Side-chain requirements of a nanobody for a heavy-metal-associated domain protein

A site made of exposed β-strands and an adjoining loop poses a mixed chemical problem: a binder must cover scattered apolar side chains while leaving the charged and polar groups among them either paired or solvated. Such a site was examined on a heavy-metal-associated domain-containing protein from Bacteroidota, with a 116-residue nanobody as the binder. All structures were computed, and each verdict rested on a prediction about the interface rather than on a measured affinity.

Target sequence: MDDSNFDHILVFKTNINTKDDVKKVGATLGSQREIVQWNVDLYDVDRVLRIVSYDIKHQQIIDLLQGMGYACSELK

Starting nanobody: QLQLVESGGGLVQAGGSLRLSCTASGSLDAYGWFRQGPGKEREFVAVILGNAVFTYYVDSVKGRFTISRDNAKNTLYLQMNSLKSEDTAVYYCAARRSSSKREKYWGKGTRVTVSS

Predicted starting complex, target first:
């Protein structure tokens, strides 16, 4: 992998809407050893989820959130 | 068309500080600093996203380096404190437009030498 680019920064549009939603999602994300850092921007219209990971791919995050009942797609 | 110009590099003793600047000719969504030490591949240092809402640093610089931006001047900064000899490198400013992962822009680099 080429460490000279931004590929380790993953950004998603979601429907995560409340602080309680963030807590639930955070518990799942925090259990993933490949996730270095994350946040959810509840003030963004797209409820943006940002993830730092060198090993996880976008689809893995999408699957995790969808399995919890949240919409999640790659923010391009 | 986008141009990135770094400045602020130099020679500094270990434990010292430097502030790097990077001026962009236009506005972008993501800014980062990378560095290439002698005989090493270029490595990620820090990124700032979402108009400064999100920052991330490589572990080796956490607590010592601070990335920031001045949107009015289209300028990105890297404040480097408590410098160590392993921080010696050419530091590159980089940027990405959100509309394309392939549109990456690089500056020419600014040299930082940390003497012990």
């Amino acid at each position: 992998m080429d460490d000279s680019n931004f590929d380790h920064i993953l950004v998603f549009k979601t429907n995560i809407n409340t602080k309680d939603d963030v807590k639930k999602v955070g518990a799942t994300l925090g259990s993933q050893r490949e996730i270095v850092q994350w946040n959810v921007d509840l003030y963004d219209v797209d409820r943006v989820l940002r993830i730092v990971s060198y090993d996880i791919k976008h689809q893995q995050i999408i699957d995790l959130l969808q399995g919890m009942g949240y919409a999640c797609s790659e923010l391009k | 068309q986008l141009q990135l110009v770094e400045s602020g590099g130099g020679l500094v003793q270990a434990g010292g500080s430097l502030r790097l600047s990077c001026t962009a000719s236009g506005s972008l969504d993501a800014y980062g600093w990378f560095r290439q030490g002698p005989g090493k591949e270029r490595e990620f240092v820090a990124v700032i996203l979402g108009n400064a809402v999100f920052t991330y640093y490589v572990d080796s610089v956490k607590g010592r380096f601070t990335i920031s931006r001045d949107n009015a001047k289209n300028t990105l900064y890297l404040q480097m404190n408590s410098l160590k000899s392993e921080d010696t490198a050419v530091y590159y400013c980089a940027a990405r437009r959100s509309s394309s992962k392939r549109e990456k822009y690089w500056g020419k680099g600014t040299r930082v030498t940390v003497s012990s």

Residues were numbered sequentially along each chain, without an antibody scheme. In the starting model, binder Phe34, Val47, Ala94 and Arg96 surrounded Phe6 in the target's N-terminal loop, while binder Phe54, Thr55 and Tyr56 lay against the strands. A script chose the replacements, and each mutant was built from and compared with the baseline, the best design at that point.

1. Ala30→Ile, Leu49→Val and Val53→Ala were made together in the binder. Ala30 had no persistent contact, Leu49 rested against target Arg50, and Val53 grazed target Asn39, Asp41 and Arg50. Following these replacements, the target was predicted to be bound better than by the starting design, and the mutant became the baseline. Ile30 reached target Phe6, Val49 kept the Arg50 contact, Ala53 brushed only Asn39, and binder Ser99 now met target Lys76. Added apolar cover for Phe6 was a plausible cause, although no single replacement could be credited.

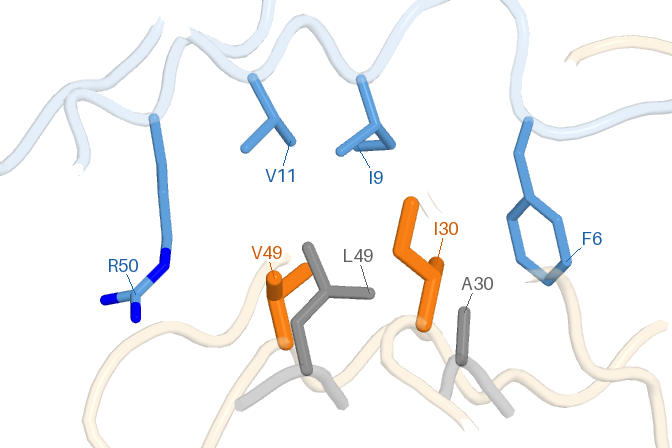
Leu49→Val and Ala30→Ile, with old side chains in gray, new ones in orange, and target Phe6, Ile9, Val11 and Arg50 in blue. These views use one predicted model apiece and draw its polar contacts as dashes; the text follows the consensus of the predictions, so the two can differ.

2. Leu28→Ala shortened a binder residue that had no lasting contact with the target. With alanine in place, the binder appeared to match the baseline in predicted binding, and the replacement was not kept. Ala28 was equally unengaged. A salt bridge between binder Lys101 and target Glu74 disappeared, which suggested that it contributed little.

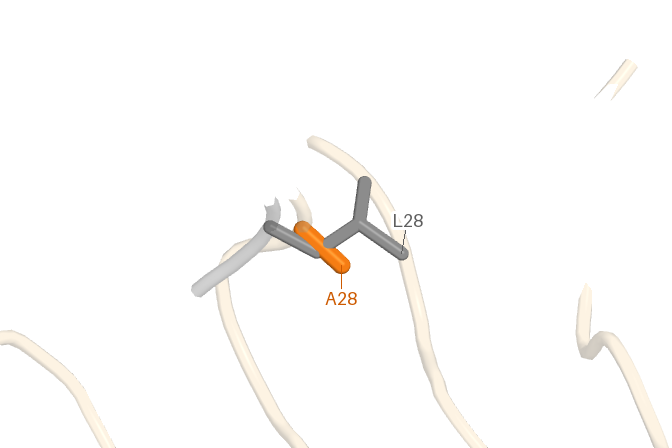
Leu28→Ala, with no target residue near enough to be drawn.

3. Ser99→Gln lengthened the polar binder side chain lying against target Lys76. The binder with glutamine matched the baseline in the calculation, so serine stayed. Gln99 retained the Lys76 contact, and its extra reach apparently found no new partner.

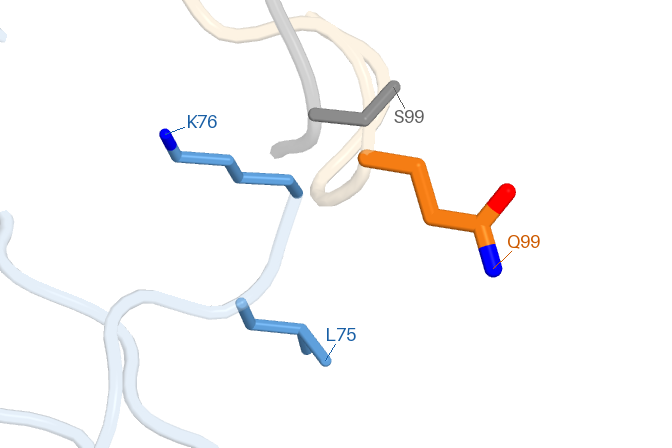
Ser99→Gln beside target Leu75 and Lys76.

4. Ser98→Thr added a methyl group to a binder residue that only skimmed target Leu75. The prediction: likely on par with the baseline, which was retained. Thr98 packed against target Val11 and Leu75, while the bridge from binder Lys101 to target Glu74 was lost. The small gain in apolar contact seemed insufficient to matter.

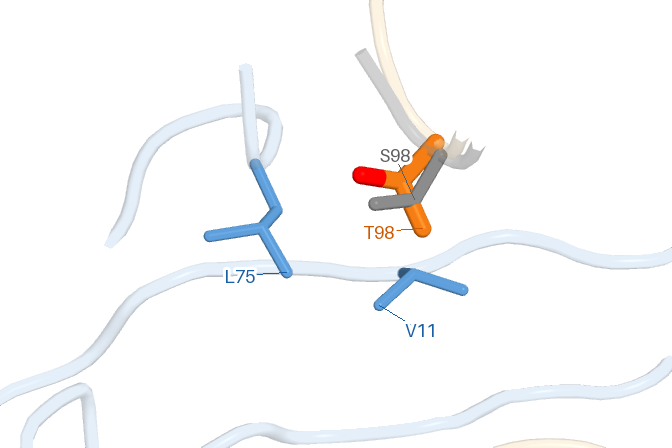
Ser98→Thr beside target Val11 and Leu75.

5. Ile30→Tyr, Gly32→Ile and Phe54→Thr were combined. Binder Ile30 had rested on target Phe6, Gly32 had just reached the same residue, and Phe54 had spanned target Gln37, Trp38, Asn39, Arg50, Ile51 and Val52. Owing to these replacements, the modelled interaction was severely undermined, and they were discarded. The mutant could not be placed reliably on the target. Either crowding near Phe6 or loss of the aromatic ring over the strands could have been responsible.

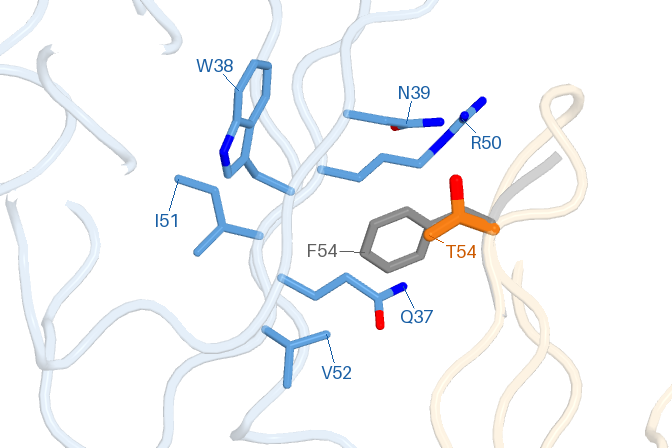
Phe54→Thr, with the mutant laid onto the baseline's pose, beside target Gln37, Trp38, Asn39, Arg50, Ile51 and Val52.

6. The Tyr31→Asp mutant was built from the baseline, in which binder Tyr31 made marginal contact with target Phe6. Toward the target, it was predicted to be the weaker binder and was set aside. Asp31 remained marginal to Phe6, and binder Ser99 lost target Lys76. These contacts explained little, although a carboxylate near the target's acidic N-terminal loop may have been unfavorable.

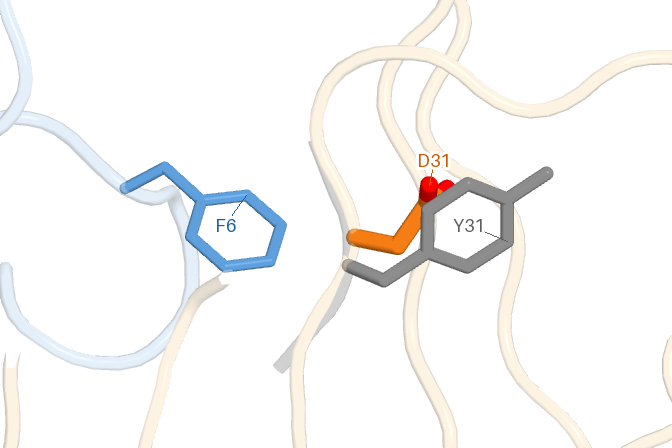
Tyr31→Asp beside target Phe6.

7. Val49→Trp put an indole where the binder's valine had leaned on target Arg50. Following this replacement, the target was expected to be bound worse than by the baseline, and valine stayed. Trp49 contacted target Ile9 and Val11 as well as Arg50, and binder Arg42, Lys104 and Trp106 gained contacts with target Ser4, Asp7 and Asn5, respectively. However, binder Val47 lost target Ile9, and binder Ser99 lost target Lys76. The bulky ring probably won its contacts at the expense of the surrounding fit.

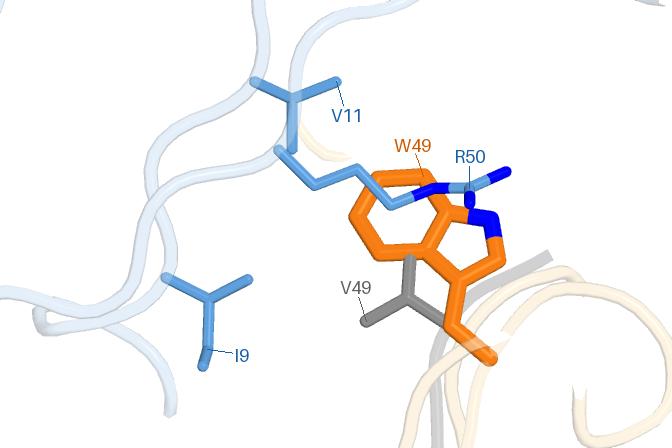
Val49→Trp beside target Ile9, Val11 and Arg50.

8. Phe54→Tyr, Thr55→Asn and Ser98→Thr were introduced together. Binder Phe54 had covered the target strands around Trp38 and Arg50, Thr55 had formed a backbone hydrogen bond with target Gln37, and Ser98 had grazed target Leu75. With these in place, the binder appeared in the calculation to underperform the baseline by a wide margin and was rejected. No dependable binding geometry emerged. Since Ser98→Thr alone had been neutral, suspicion fell on the added hydroxyl at 54, the loss of a strand-favoring threonine at 55, or both.

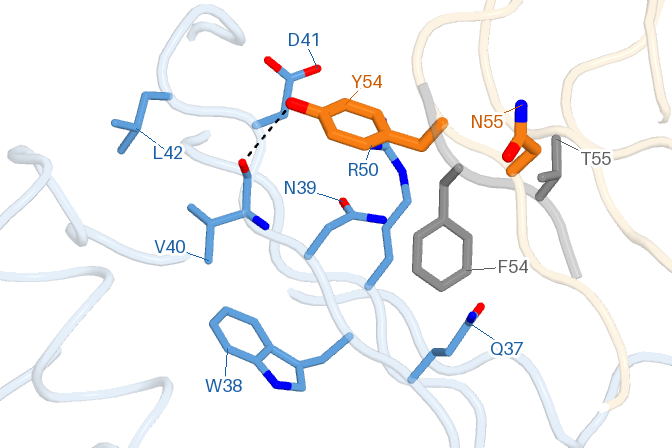
Phe54→Tyr and Thr55→Asn beside target Gln37 through Leu42 and Arg50.

9. Ile30→Met exchanged a branched binder side chain resting on target Phe6 for a flexible one. The binder with methionine was predicted to match the baseline, and isoleucine was retained. Met30 touched target Phe6 and Ile9, and binder Ala53 gained a backbone hydrogen bond to target Asn39. Either apolar side chain seemed to cover this patch adequately.

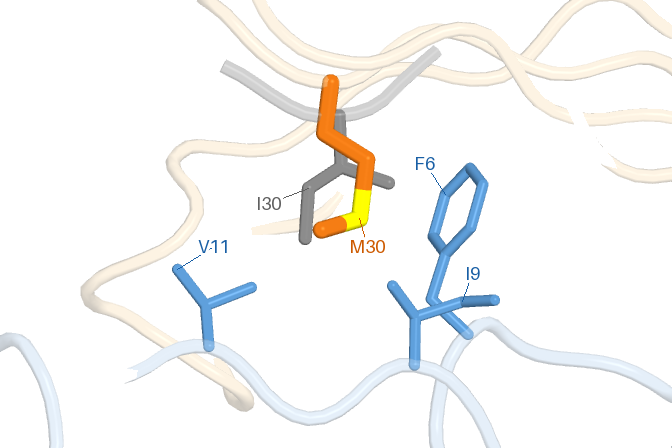
Ile30→Met beside target Phe6, Ile9 and Val11.

10. Ser99→Ile removed the hydroxyl from the binder residue adjoining target Lys76. The computed verdict: likely a poorer binder than the baseline, so serine remained. Ile99 still met Lys76, binder Ala53 gained its backbone bond to target Asn39, and binder Lys101 lost target Glu74. Both shifts had also occurred in neutral mutants. Given that glutamine was tolerated, position 99 probably preferred a polar residue or disfavored β-branching.

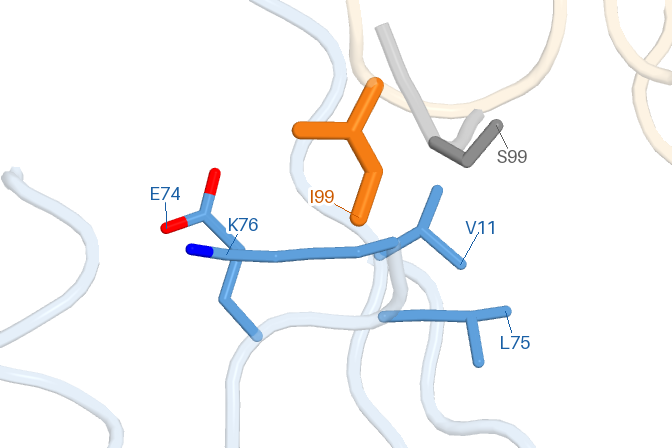
Ser99→Ile beside target Val11, Glu74, Leu75 and Lys76.

11. Gly32→Phe, Arg96→Trp and Lys104→Asn all faced the target's N-terminal loop. Binder Gly32 had skimmed target Phe6, Arg96 had packed against it, and Lys104 had rested on target Asn5. Because of these replacements, the predicted interaction was greatly weakened, and none was kept. The model gave no trustworthy arrangement of the complex. Two new aromatic side chains may have filled the space that Phe6 needed, but the individual effects could not be separated.

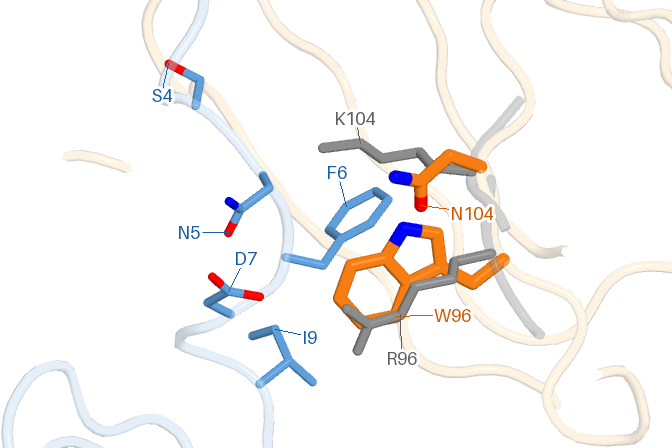
Arg96→Trp and Lys104→Asn, with the mutant laid onto the baseline's pose, beside target Ser4, Asn5, Phe6, Asp7 and Ile9.

12. The Arg96→Tyr mutant altered the binder arginine flanking target Phe6. Compared with the baseline, it was computed to be the weaker binder and was dropped. Tyr96 still contacted Phe6, while binder Phe34 lost target Ser4. A rigid ring may have fitted beside Phe6 less readily than arginine's flexible chain.

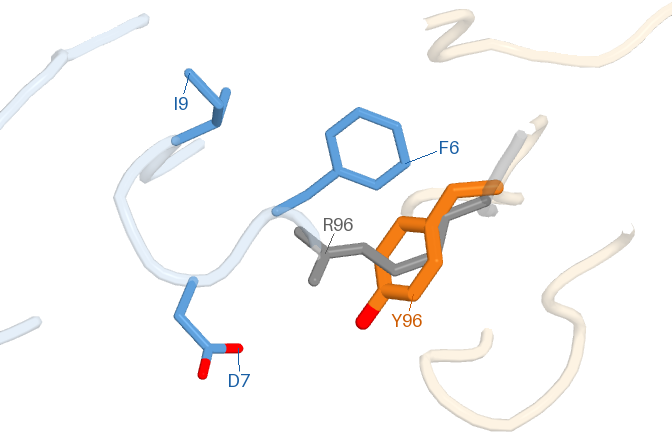
Arg96→Tyr beside target Phe6, Asp7 and Ile9.

13. Arg96→Met removed the charge from the same binder neighbor of target Phe6. Following this replacement, the target was predicted to be bound about as well as by the baseline, which stood. Met96 preserved the Phe6 contact, binder Ala53 gained its backbone bond to target Asn39, and binder Lys101 lost target Glu74. Together with the tyrosine result, this implied that a long, pliable chain mattered more here than charge.

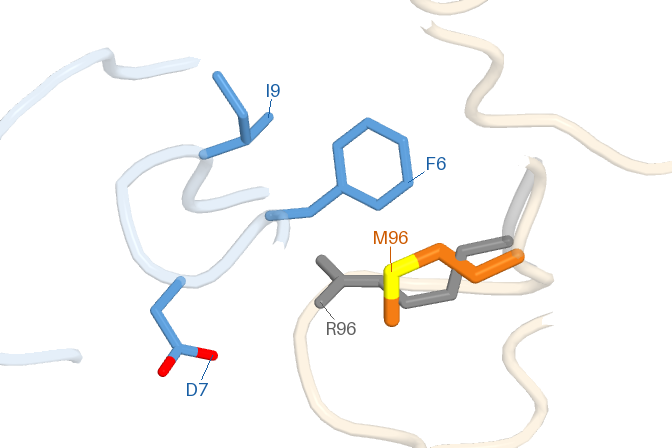
Arg96→Met beside target Phe6, Asp7 and Ile9.

14. Tyr31→Met replaced a binder residue at the fringe of target Phe6. With methionine in place, the binder appeared in the model to outbind the baseline, and it became the new baseline. Met31 itself still only grazed Phe6. Binder Phe44 and Trp106 gained target Phe6 and Asn5, respectively, whereas binder Phe34 and Lys101 lost target Ser4 and Glu74. The benefit was probably indirect, with a flexible apolar residue supporting the binding surface better than tyrosine or aspartate.

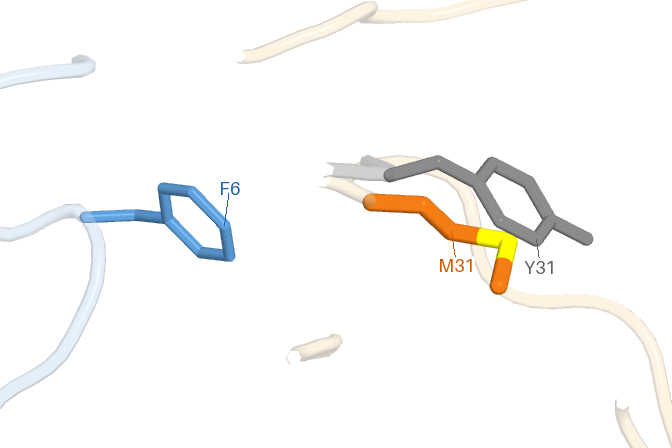
Tyr31→Met beside target Phe6.

15. Phe54→Met, Tyr56→Trp and Ser99→Leu were combined. Binder Phe54 had covered target Gln37, Trp38, Asn39, Arg50 and Val52, and Tyr56 had met target His8, Val36 and Val52. Binder Ser99 had touched target Lys76 and shared a backbone-to-backbone hydrogen bond with target Leu75. The binder with these replacements was predicted to fall far short of the baseline and was discarded. Its position on the target could not be established. Disrupted aromatic packing on the strands was a reasonable explanation, although lost polarity at 99 could also have contributed.

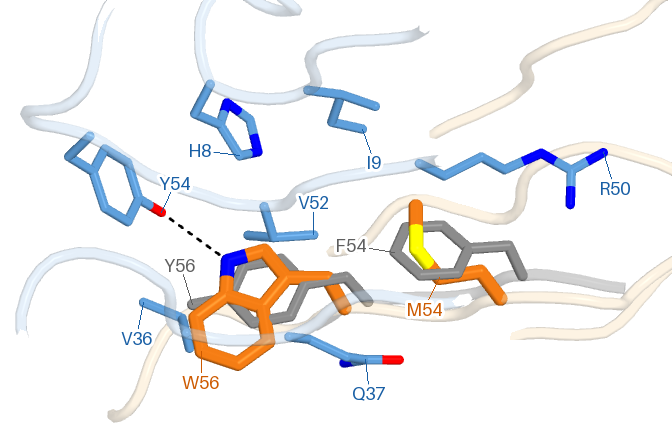
Phe54→Met and Tyr56→Trp beside target His8, Ile9, Val36, Gln37, Arg50, Val52 and Tyr54.

16. Lys104→Asp shortened a binder side chain lying against target Ser4 and Asn5 and reversed its charge. The prediction: likely a far better binder than the baseline, and the replacement was kept. Asp104 only brushed target Asn5 and Phe6. Binder Ile30 gained target Ile9, binder Phe34 regained target Ser4, and binder Arg42 hydrogen-bonded to that serine's backbone, while the contacts acquired by binder Phe44 and Trp106 lapsed. Simple charge attraction could not explain the gain, because the target loop was itself acidic. Removing the lysine may have let that loop settle, or aspartate may have helped position nearby binder arginines.

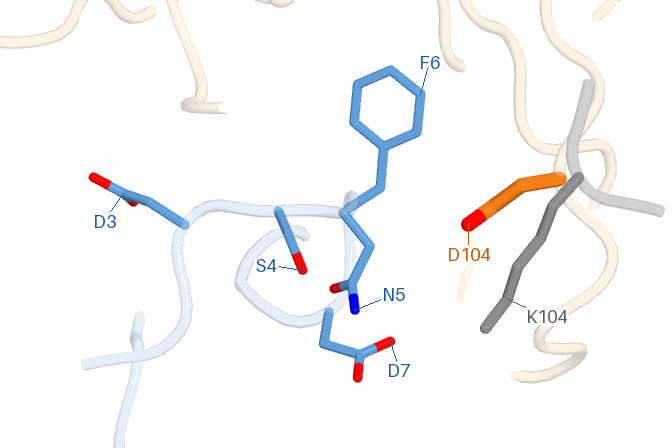
Lys104→Asp beside target Asp3, Ser4, Asn5, Phe6 and Asp7.

The best design overall carried Ala30→Ile, Tyr31→Met, Leu49→Val, Val53→Ala and Lys104→Asp. It was predicted to bind far better than the starting nanobody, and its interface was modelled with confidence.

Final nanobody: QLQLVESGGGLVQAGGSLRLSCTASGSLDIMGWFRQGPGKEREFVAVIVGNAAFTYYVDSVKGRFTISRDNAKNTLYLQMNSLKSEDTAVYYCAARRSSSKREDYWGKGTRVTVSS

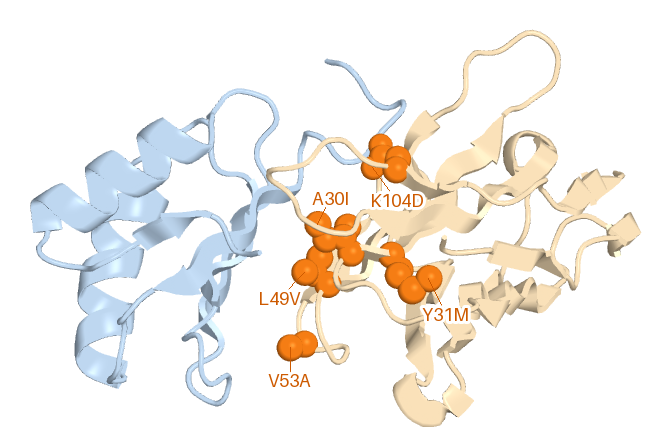
The whole final complex, with the target in pale blue, the binder in pale orange, and side chains differing from the start as orange spheres.

Taken together, the predictions favored a binder that enclosed target Phe6 with Ile30, Phe34, Val47, Ala94 and Arg96. Position 30 accepted isoleucine or methionine, and position 96 suited a long, flexible chain. At the edge of this pocket, methionine at 31 and aspartate at 104 were preferred despite little direct contact. On the target strands, binder Phe54 and Tyr56 supplied aromatic packing and Thr55 a backbone hydrogen bond, although these were only ever replaced in combination. Polar residues completed the final interface: binder Arg96 and Arg102 formed salt bridges with target Asp7, and binder Ser98, Ser99 and Ser100 supplied hydrogen bonds to target Val11, His58, Glu74 and Leu75. The predictions disfavored aspartate at binder position 31, tryptophan at 49, tyrosine at 96 and isoleucine at 99, and most strongly the combinations that enlarged Gly32 or replaced Phe54.